Designing a minibinder against bacterial acetolactate synthase

This site on bacterial acetolactate synthase poses a mixed chemical problem. Its strands, helices and loops present backbone groups, oily side chains and charges close together, and a binder must compensate for the water it strips from any polar group it covers.

The target sequence is: MQSLQKNPQVILELAVRNHPGVMTHVCGLFARRAFNVEGILCMPLKDGTQSRIWLLVADDQRLVQMISQVEKLEDVLQVKRHNEDMRVFEQLEAFFQ

The starting binder, 63 residues long, is: GIEFEGLSEEEERIAREKLDRHPILRRFVEAASRSGARARIHVFKNADGKPVLVIDVSPAPPQ

In silico complex, binder last:
Amino acid sequence: MQSLQKNPQVILELAVRNHPGVMTHVCGLFARRAFNVEGILCMPLKDGTQSRIWLLVADDQRLVQMISQVEKLEDVLQVKRHNEDMRVFEQLEAFFQ
Amino acid sequence: GIEFEGLSEEEERIAREKLDRHPILRRFVEAASRSGARARIHVFKNADGKPVLVIDVSPAPPQ
Repeated sequence: MQSLQKNPQVILELAVRNHPGVMTHVCGLFARRAFNVEGILCMPLKDGTQSRIWLLVADDQRLVQMISQVEKLEDVLQVKRHNEDMRVFEQLEAFFQ
Repeated sequence: GIEFEGLSEEEERIAREKLDRHPILRRFVEAASRSGARARIHVFKNADGKPVLVIDVSPAPPQ
């Protein structure tokens, strides 16, 4: 029986306060746990008080626990989980309009 | 523009490969470039040694 050639991917969208060190805290959490992260996107929002962080991650059994830990970070306001599809791409592109 | 500043040749190769393999990452960088924002690209490794691509967008530089 042939196995699938790649793991399913999940996109985590974080709404964060635009404070120094927030990106370091988020990146550090995933790095310390050897969680499979392919990429991290970060941009500030127009209001200057928040940034948006998008994480491209594997659909790992630990993901629910990781989301809970991310939500506990002081500067993380909200975490949304997305399956990778065209709707997420459209949302991302809209941030640059 | 896209900035590969501070990356080794191997890190730049890894970054380009990940952009090719992951349309969400590539489209993000392309959209930032079209808007005049700067996309700074970094590579770091997880505890298991796997590379992670970080794309950090900043406002467009002054004219």

All structures and binding effects described here are inferred by computation, not measured. Each step mutates the current lead, meaning the best design so far, and its mutations are kept only if predicted binding improves. Residues belong to the binder unless marked as the target's.

Problem: Is H22Y, the mutation H22→Y, expected to enhance or reduce affinity?

Solution: It is expected to enhance it, and the variant becomes the current lead. This loop histidine hydrogen-bonds to target E38 and rests against target E38 and L56. Tyrosine keeps those interactions and also reaches target Q9, so its longer aromatic side chain may cover the patch more fully.

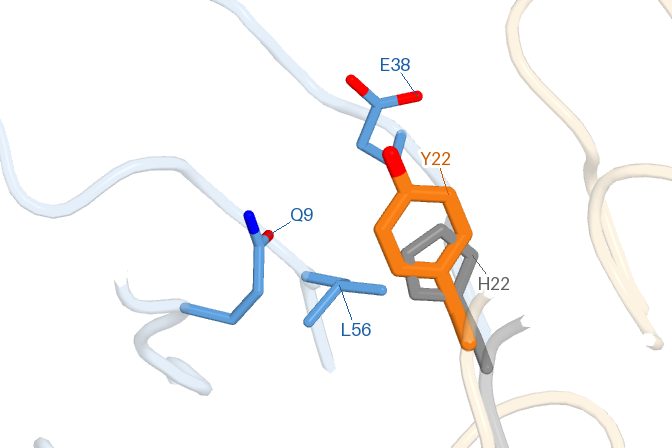
H22→Y beside target Q9, E38 and L56, with the old side chain gray, the new one orange and target residues blue. Dashes in these pictures mark polar contacts in a single prediction; the discussion ignores those that don't recur across predictions.

Problem: Would R27→A, A32→E and D48→L be a step backward?

Solution: Yes, predicted binding worsens greatly. In the current lead, R27 and A32 on helix 2 meet target F89 and F96 respectively, while loop residue D48 grazes target A34. The variant cannot be placed reliably. Putting a charge against target F96 is a plausible cost, but no mutation is isolated.

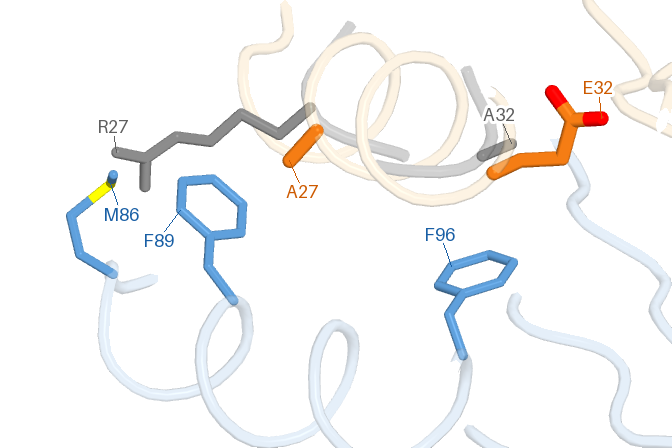
R27→A and A32→E with target M86, F89 and F96.

Problem: Could you tell me whether the variant with I24→H and R34→M loses or gains affinity?

Solution: It is predicted to lose a great deal. On helix 2, I24 nestles among target I11, L56, F89 and L92, and R34 forms a salt bridge with target E93. The variant's position is uncertain, but histidine probably suits that oily pocket poorly, and methionine cannot pair with a charge.

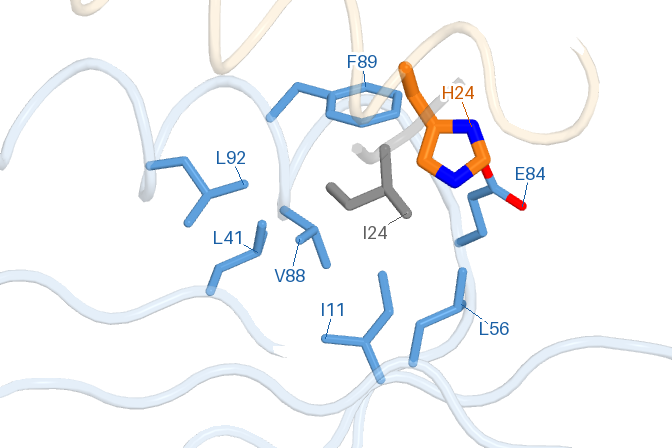
I24→H, overlaid on the earlier design's pose, with target I11, L56, F89 and L92.

Problem: Are S35→E, L53→A and I55→V expected to enhance or reduce affinity?

Solution: They are expected to reduce it sharply, and no dependable arrangement emerges. Beforehand, S35 on helix 2 touches target F96, while L53 and I55 on strand 2 bond to the backbone of target E38, I40 and C42. Smaller side chains may support that pairing less well, and glutamate may be unwelcome beside the ring.

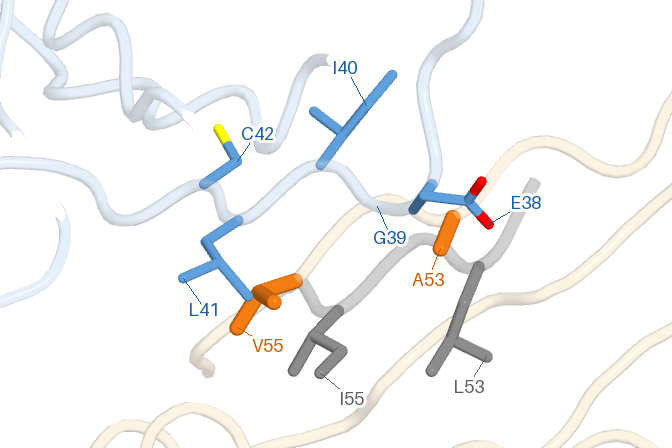
I55→V and L53→A, overlaid on the earlier design's pose, along target E38 to C42.

Problem: Would K18→L and V52→I set this binder back?

Solution: Yes, modelled binding worsens. K18 on helix 1 forms a salt bridge with target E38, whereas leucine finds no lasting contact. On strand 2, I52 meets target V37 and I40 just as valine does. Y22 also leaves target Q9, and F44 leaves target I40. The missing charge pair is a likely cause, though it is not tested alone.

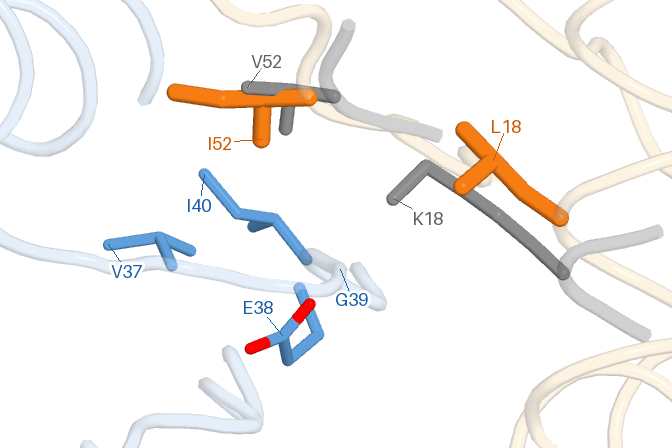
V52→I and K18→L with target V37, E38 and I40.

Problem: Does the variant with D48→I and I55→M lose or gain affinity relative to the current lead?

Solution: It loses heavily in the prediction. I48 lies more fully against target A34 than aspartate does, and M55 retains the backbone bonds and the contact with target L41. Elsewhere, I24 parts from target L92. These modest shifts do not explain so large a loss.

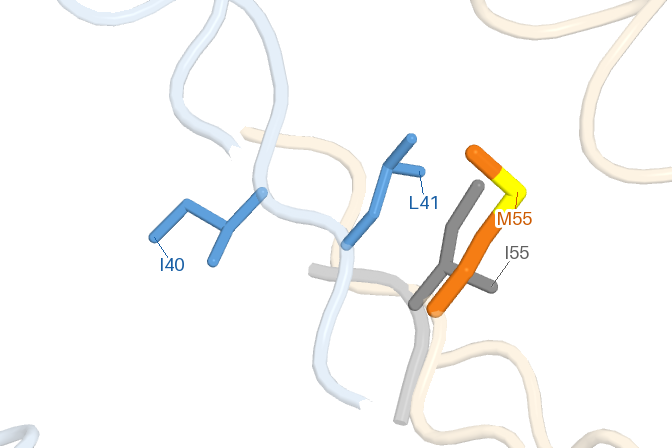
I55→M with target I40 and L41.

Problem: Is L25→Y expected to strengthen or weaken binding?

Solution: It is expected to weaken it greatly. On helix 2, tyrosine keeps leucine's contacts with target G39, L41 and L56 and adds hydrogen bonds to the backbone of target E38 and G39. Although A47 gains contact with target A31, L53 loses its backbone bond to target E38, I24 leaves target L92, and F28 leaves target F96. The hydroxyl may be competing with the binder's own strand for the target backbone.

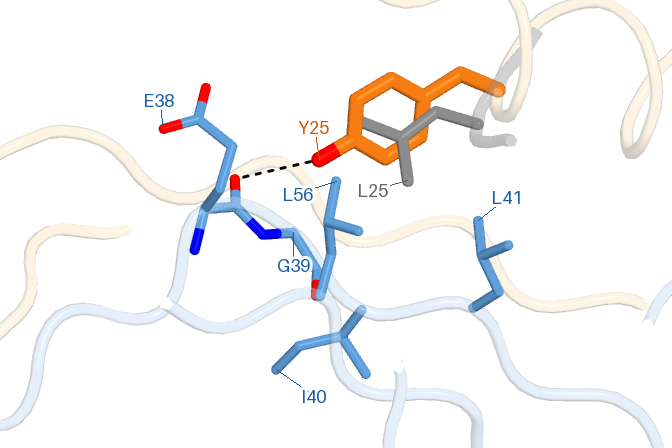
L25→Y with target E38, G39, L41 and L56.

Problem: Would A47→S and I55→M be a step backward?

Solution: Yes, predicted binding worsens. Loop residue 47 goes from brushing target A31 to hydrogen-bonding with its backbone. M55 again preserves isoleucine's contacts, while F44 loses touch with target I40. Flexible methionine may brace the strand less well than branched isoleucine, but the mutations' effects cannot be separated.

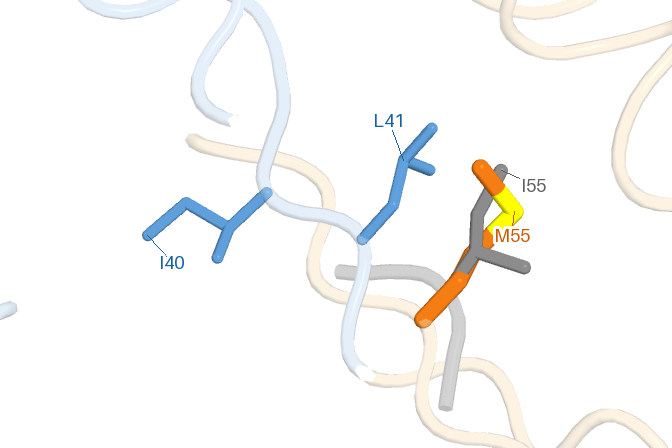
I55→M beside target I40 and L41.

Problem: Could you tell me whether the V57→F variant loses or gains affinity?

Solution: It loses predicted affinity. On strand 2, phenylalanine keeps valine's backbone bond to target C42 and its contacts with target M43 and F96, and adds target L41. However, I24, F28 and F44 lose contact with target L92, F96 and I40 respectively. The ring seems to make room for itself at the expense of the surrounding fit.

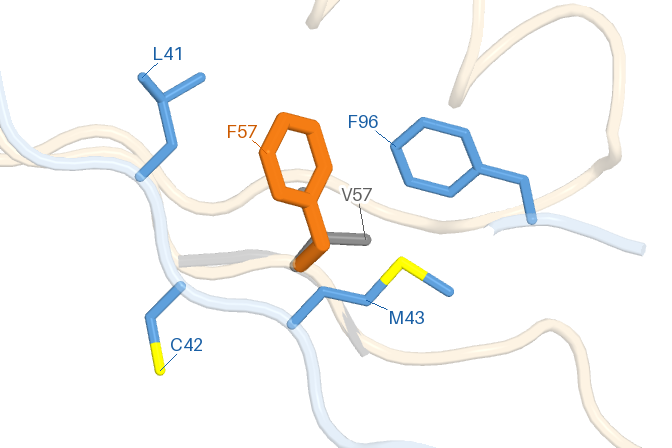
V57→F with target L41, C42, M43 and F96.

Problem: Are I24→H, F28→Y and V57→F expected to enhance or reduce affinity?

Solution: They are expected to reduce it severely, leaving no trustworthy model of the complex. In the current lead, F28 on helix 2 sits among target L41, W54, L92 and F96, with I24 and V57 covering neighbouring hydrophobic surface. V57→F is already unfavorable alone, and polar groups at 24 and 28 probably compound the cost.

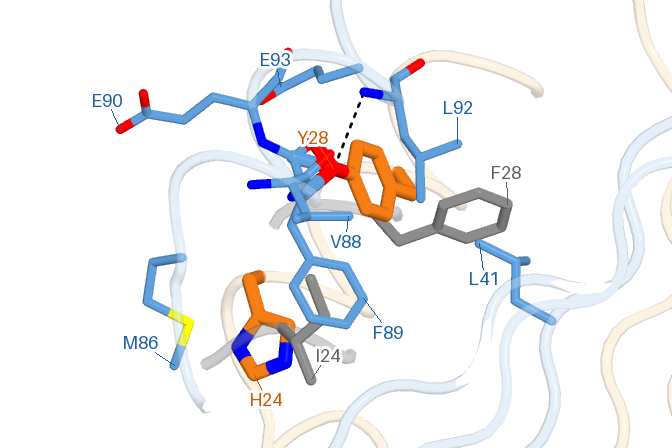
F28→Y and I24→H with target L41, F89 and L92.

Problem: Would K50→R, V52→I and D56→E set this binder back?

Solution: No, they are a predicted step forward, and these strand 2 mutations all enter the current lead. R50 only skims target N36, to which lysine hydrogen-bonds, and I52 stays against target V37 and I40. Residue 56 trades a glancing contact with target C42 for a fuller one with target M23, which V54 now reaches too. That coverage may outweigh Y22 leaving target Q9 and F44 leaving target I40, though no single mutation can be credited.

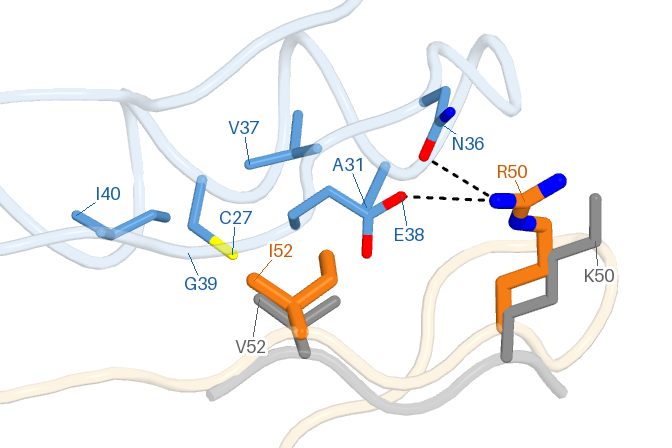
V52→I and K50→R with target N36, V37, E38 and I40.

Problem: Does the variant with I55→M and E56→M lose or gain affinity?

Solution: It is computed to lose affinity. M55 holds the same partners as isoleucine, but M56 gives up target M23 and merely grazes target C42. V54 also loses target M23. Uncovering that residue may contribute, although I55→M appears in earlier losing combinations too.

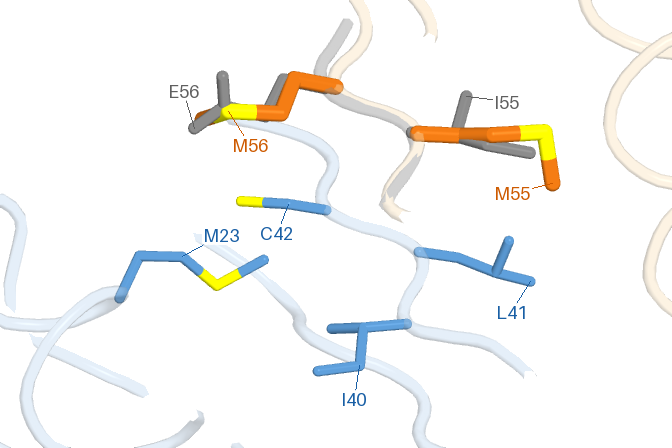
I55→M and E56→M with target M23, I40, L41 and C42.

Problem: Are E3→V, I24→D and I52→V expected to strengthen or weaken binding?

Solution: They are expected to weaken it greatly. Loop position 3 has no stable target contact either way. D24 abandons isoleucine's pocket for target M86, and V52 keeps only target I40. L25 shifts from target G39 and L41 to target F89, and Y22 loses its hydrogen bond to target E38. The cost of burying a charge at 24 is the likeliest explanation.

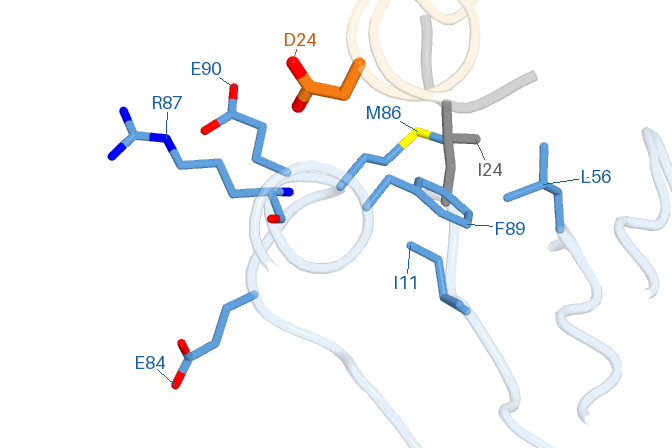
I24→D with target I11, L56, M86 and F89.

Problem: Would P23→W, N46→M and I52→L be a step backward?

Solution: Yes, a large one in predicted binding. On helix 2, W23 leans on target M86 and F89, where proline only skims target E84 and F89. M46 on strand 1 keeps target A31, and L52 adds target G39. Yet L53 loses its backbone bond to target E38, F28 leaves target M43, and V54 leaves target M23. The new shapes may be prying the wider interface apart.

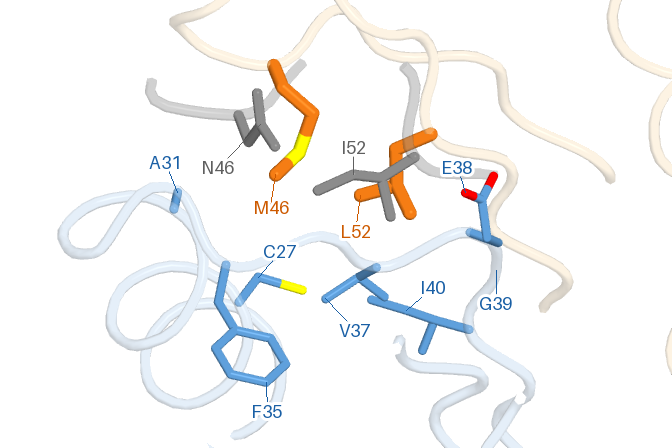
I52→L and N46→M with target A31, V37, G39 and I40.

Problem: Could you tell me whether the variant with Y22→H, R34→H and L53→T loses or gains affinity?

Solution: Its predicted affinity falls steeply. H22 retains tyrosine's partners, but H34 loses the salt bridge with target E93, and T53 keeps the backbone bond to target I40 while dropping that to target E38. K18 also releases the backbone of target E38, and F28 and V57 leave target M43. Weaker strand pairing, lost charge pairing and the reversal of the first step could all contribute.

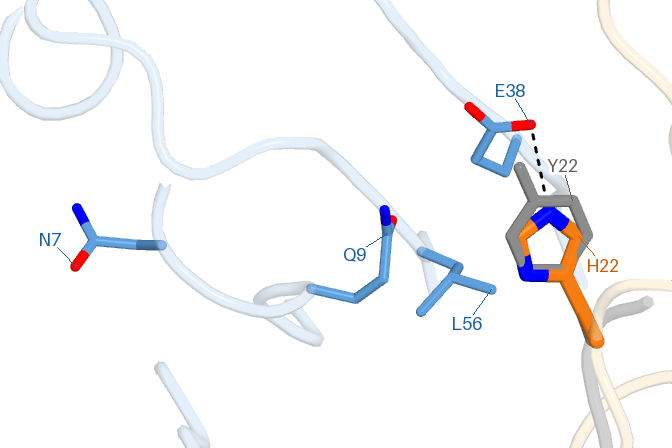
Y22→H with target N7, Q9, E38 and L56.

Problem: Is Y22→Q expected to enhance or reduce affinity?

Solution: It is expected to reduce it sharply. Glutamine hydrogen-bonds to target Q9 and still touches target E38, but it no longer bonds to that glutamate or reaches target L56. K18 and L53 also lose their bonds to the backbone of target E38. A ring at 22 appears to help organize this corner of the interface.

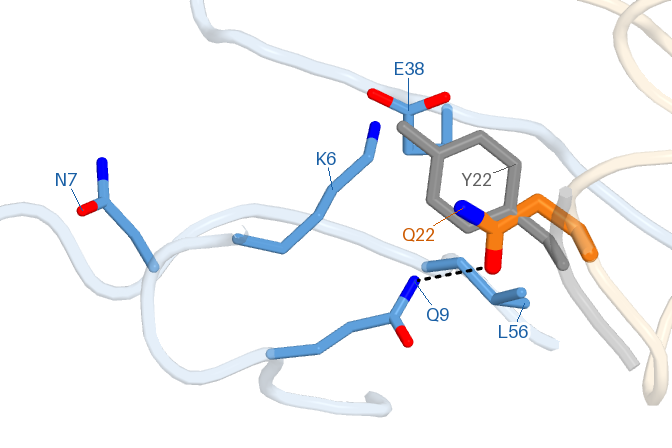
Y22→Q with target Q9, E38 and L56.

Problem: Would L25→F and D48→N set this binder back?

Solution: No, predicted binding improves, and both are kept. F25 retains target G39 and L41 and adds target E38 and L56, while N48 stays against target A34. I24 gains target L41, although V54 leaves target M23 and I40. Phenylalanine may fill the space without tyrosine's competing hydroxyl, but the effect of D48→N cannot be separated out.

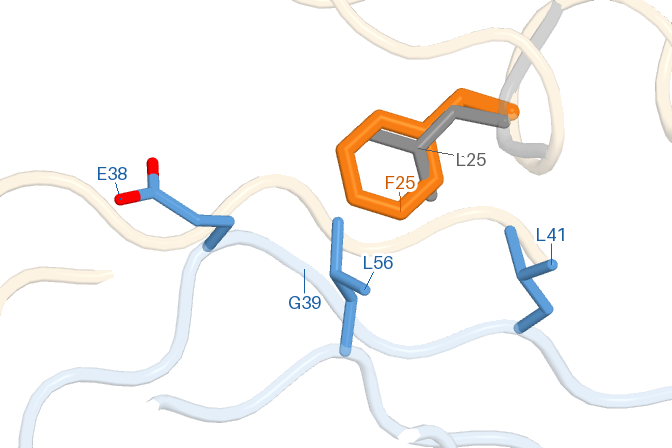
L25→F with target E38, G39, L41 and L56.

The best design overall carries H22→Y, L25→F, D48→N, K50→R, V52→I and D56→E. It is predicted to bind far better than the starting design, and its interface is modelled with confidence.

Its sequence is: GIEFEGLSEEEERIAREKLDRYPIFRRFVEAASRSGARARIHVFKNANGRPILVIEVSPAPPQ

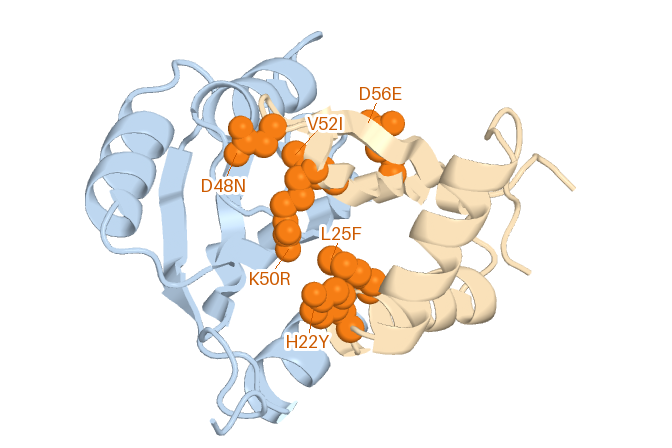
The whole final complex, with the target pale blue, the binder pale orange and side chains that differ from the start as orange spheres.

The predictions favor a binder that pairs a strand with the target's backbone and lays a helix over the adjoining hydrophobic surface. L53, I55 and V57 make the backbone bonds to target E38, I40 and C42, with I52 alongside, and branched aliphatic side chains suit this stretch. On the helix, the preference is for isoleucine at 24, phenylalanine at 25 and 28, and small residues at 31, 32 and 35 against target F96, though several of these choices are tested only in combination and position 31 is never varied.

Around target E38, the favored design offers a hydrogen-bonding aromatic ring in Y22 and positive charges in K18 and R50, while R27 pairs with target E93. The predictions argue against polar or charged residues at 24, tyrosine at 25, glutamine at 22, phenylalanine at 57 and, less certainly, methionine at 55. They also argue against adding a local contact at the price of the strand pairing or the helix's fit.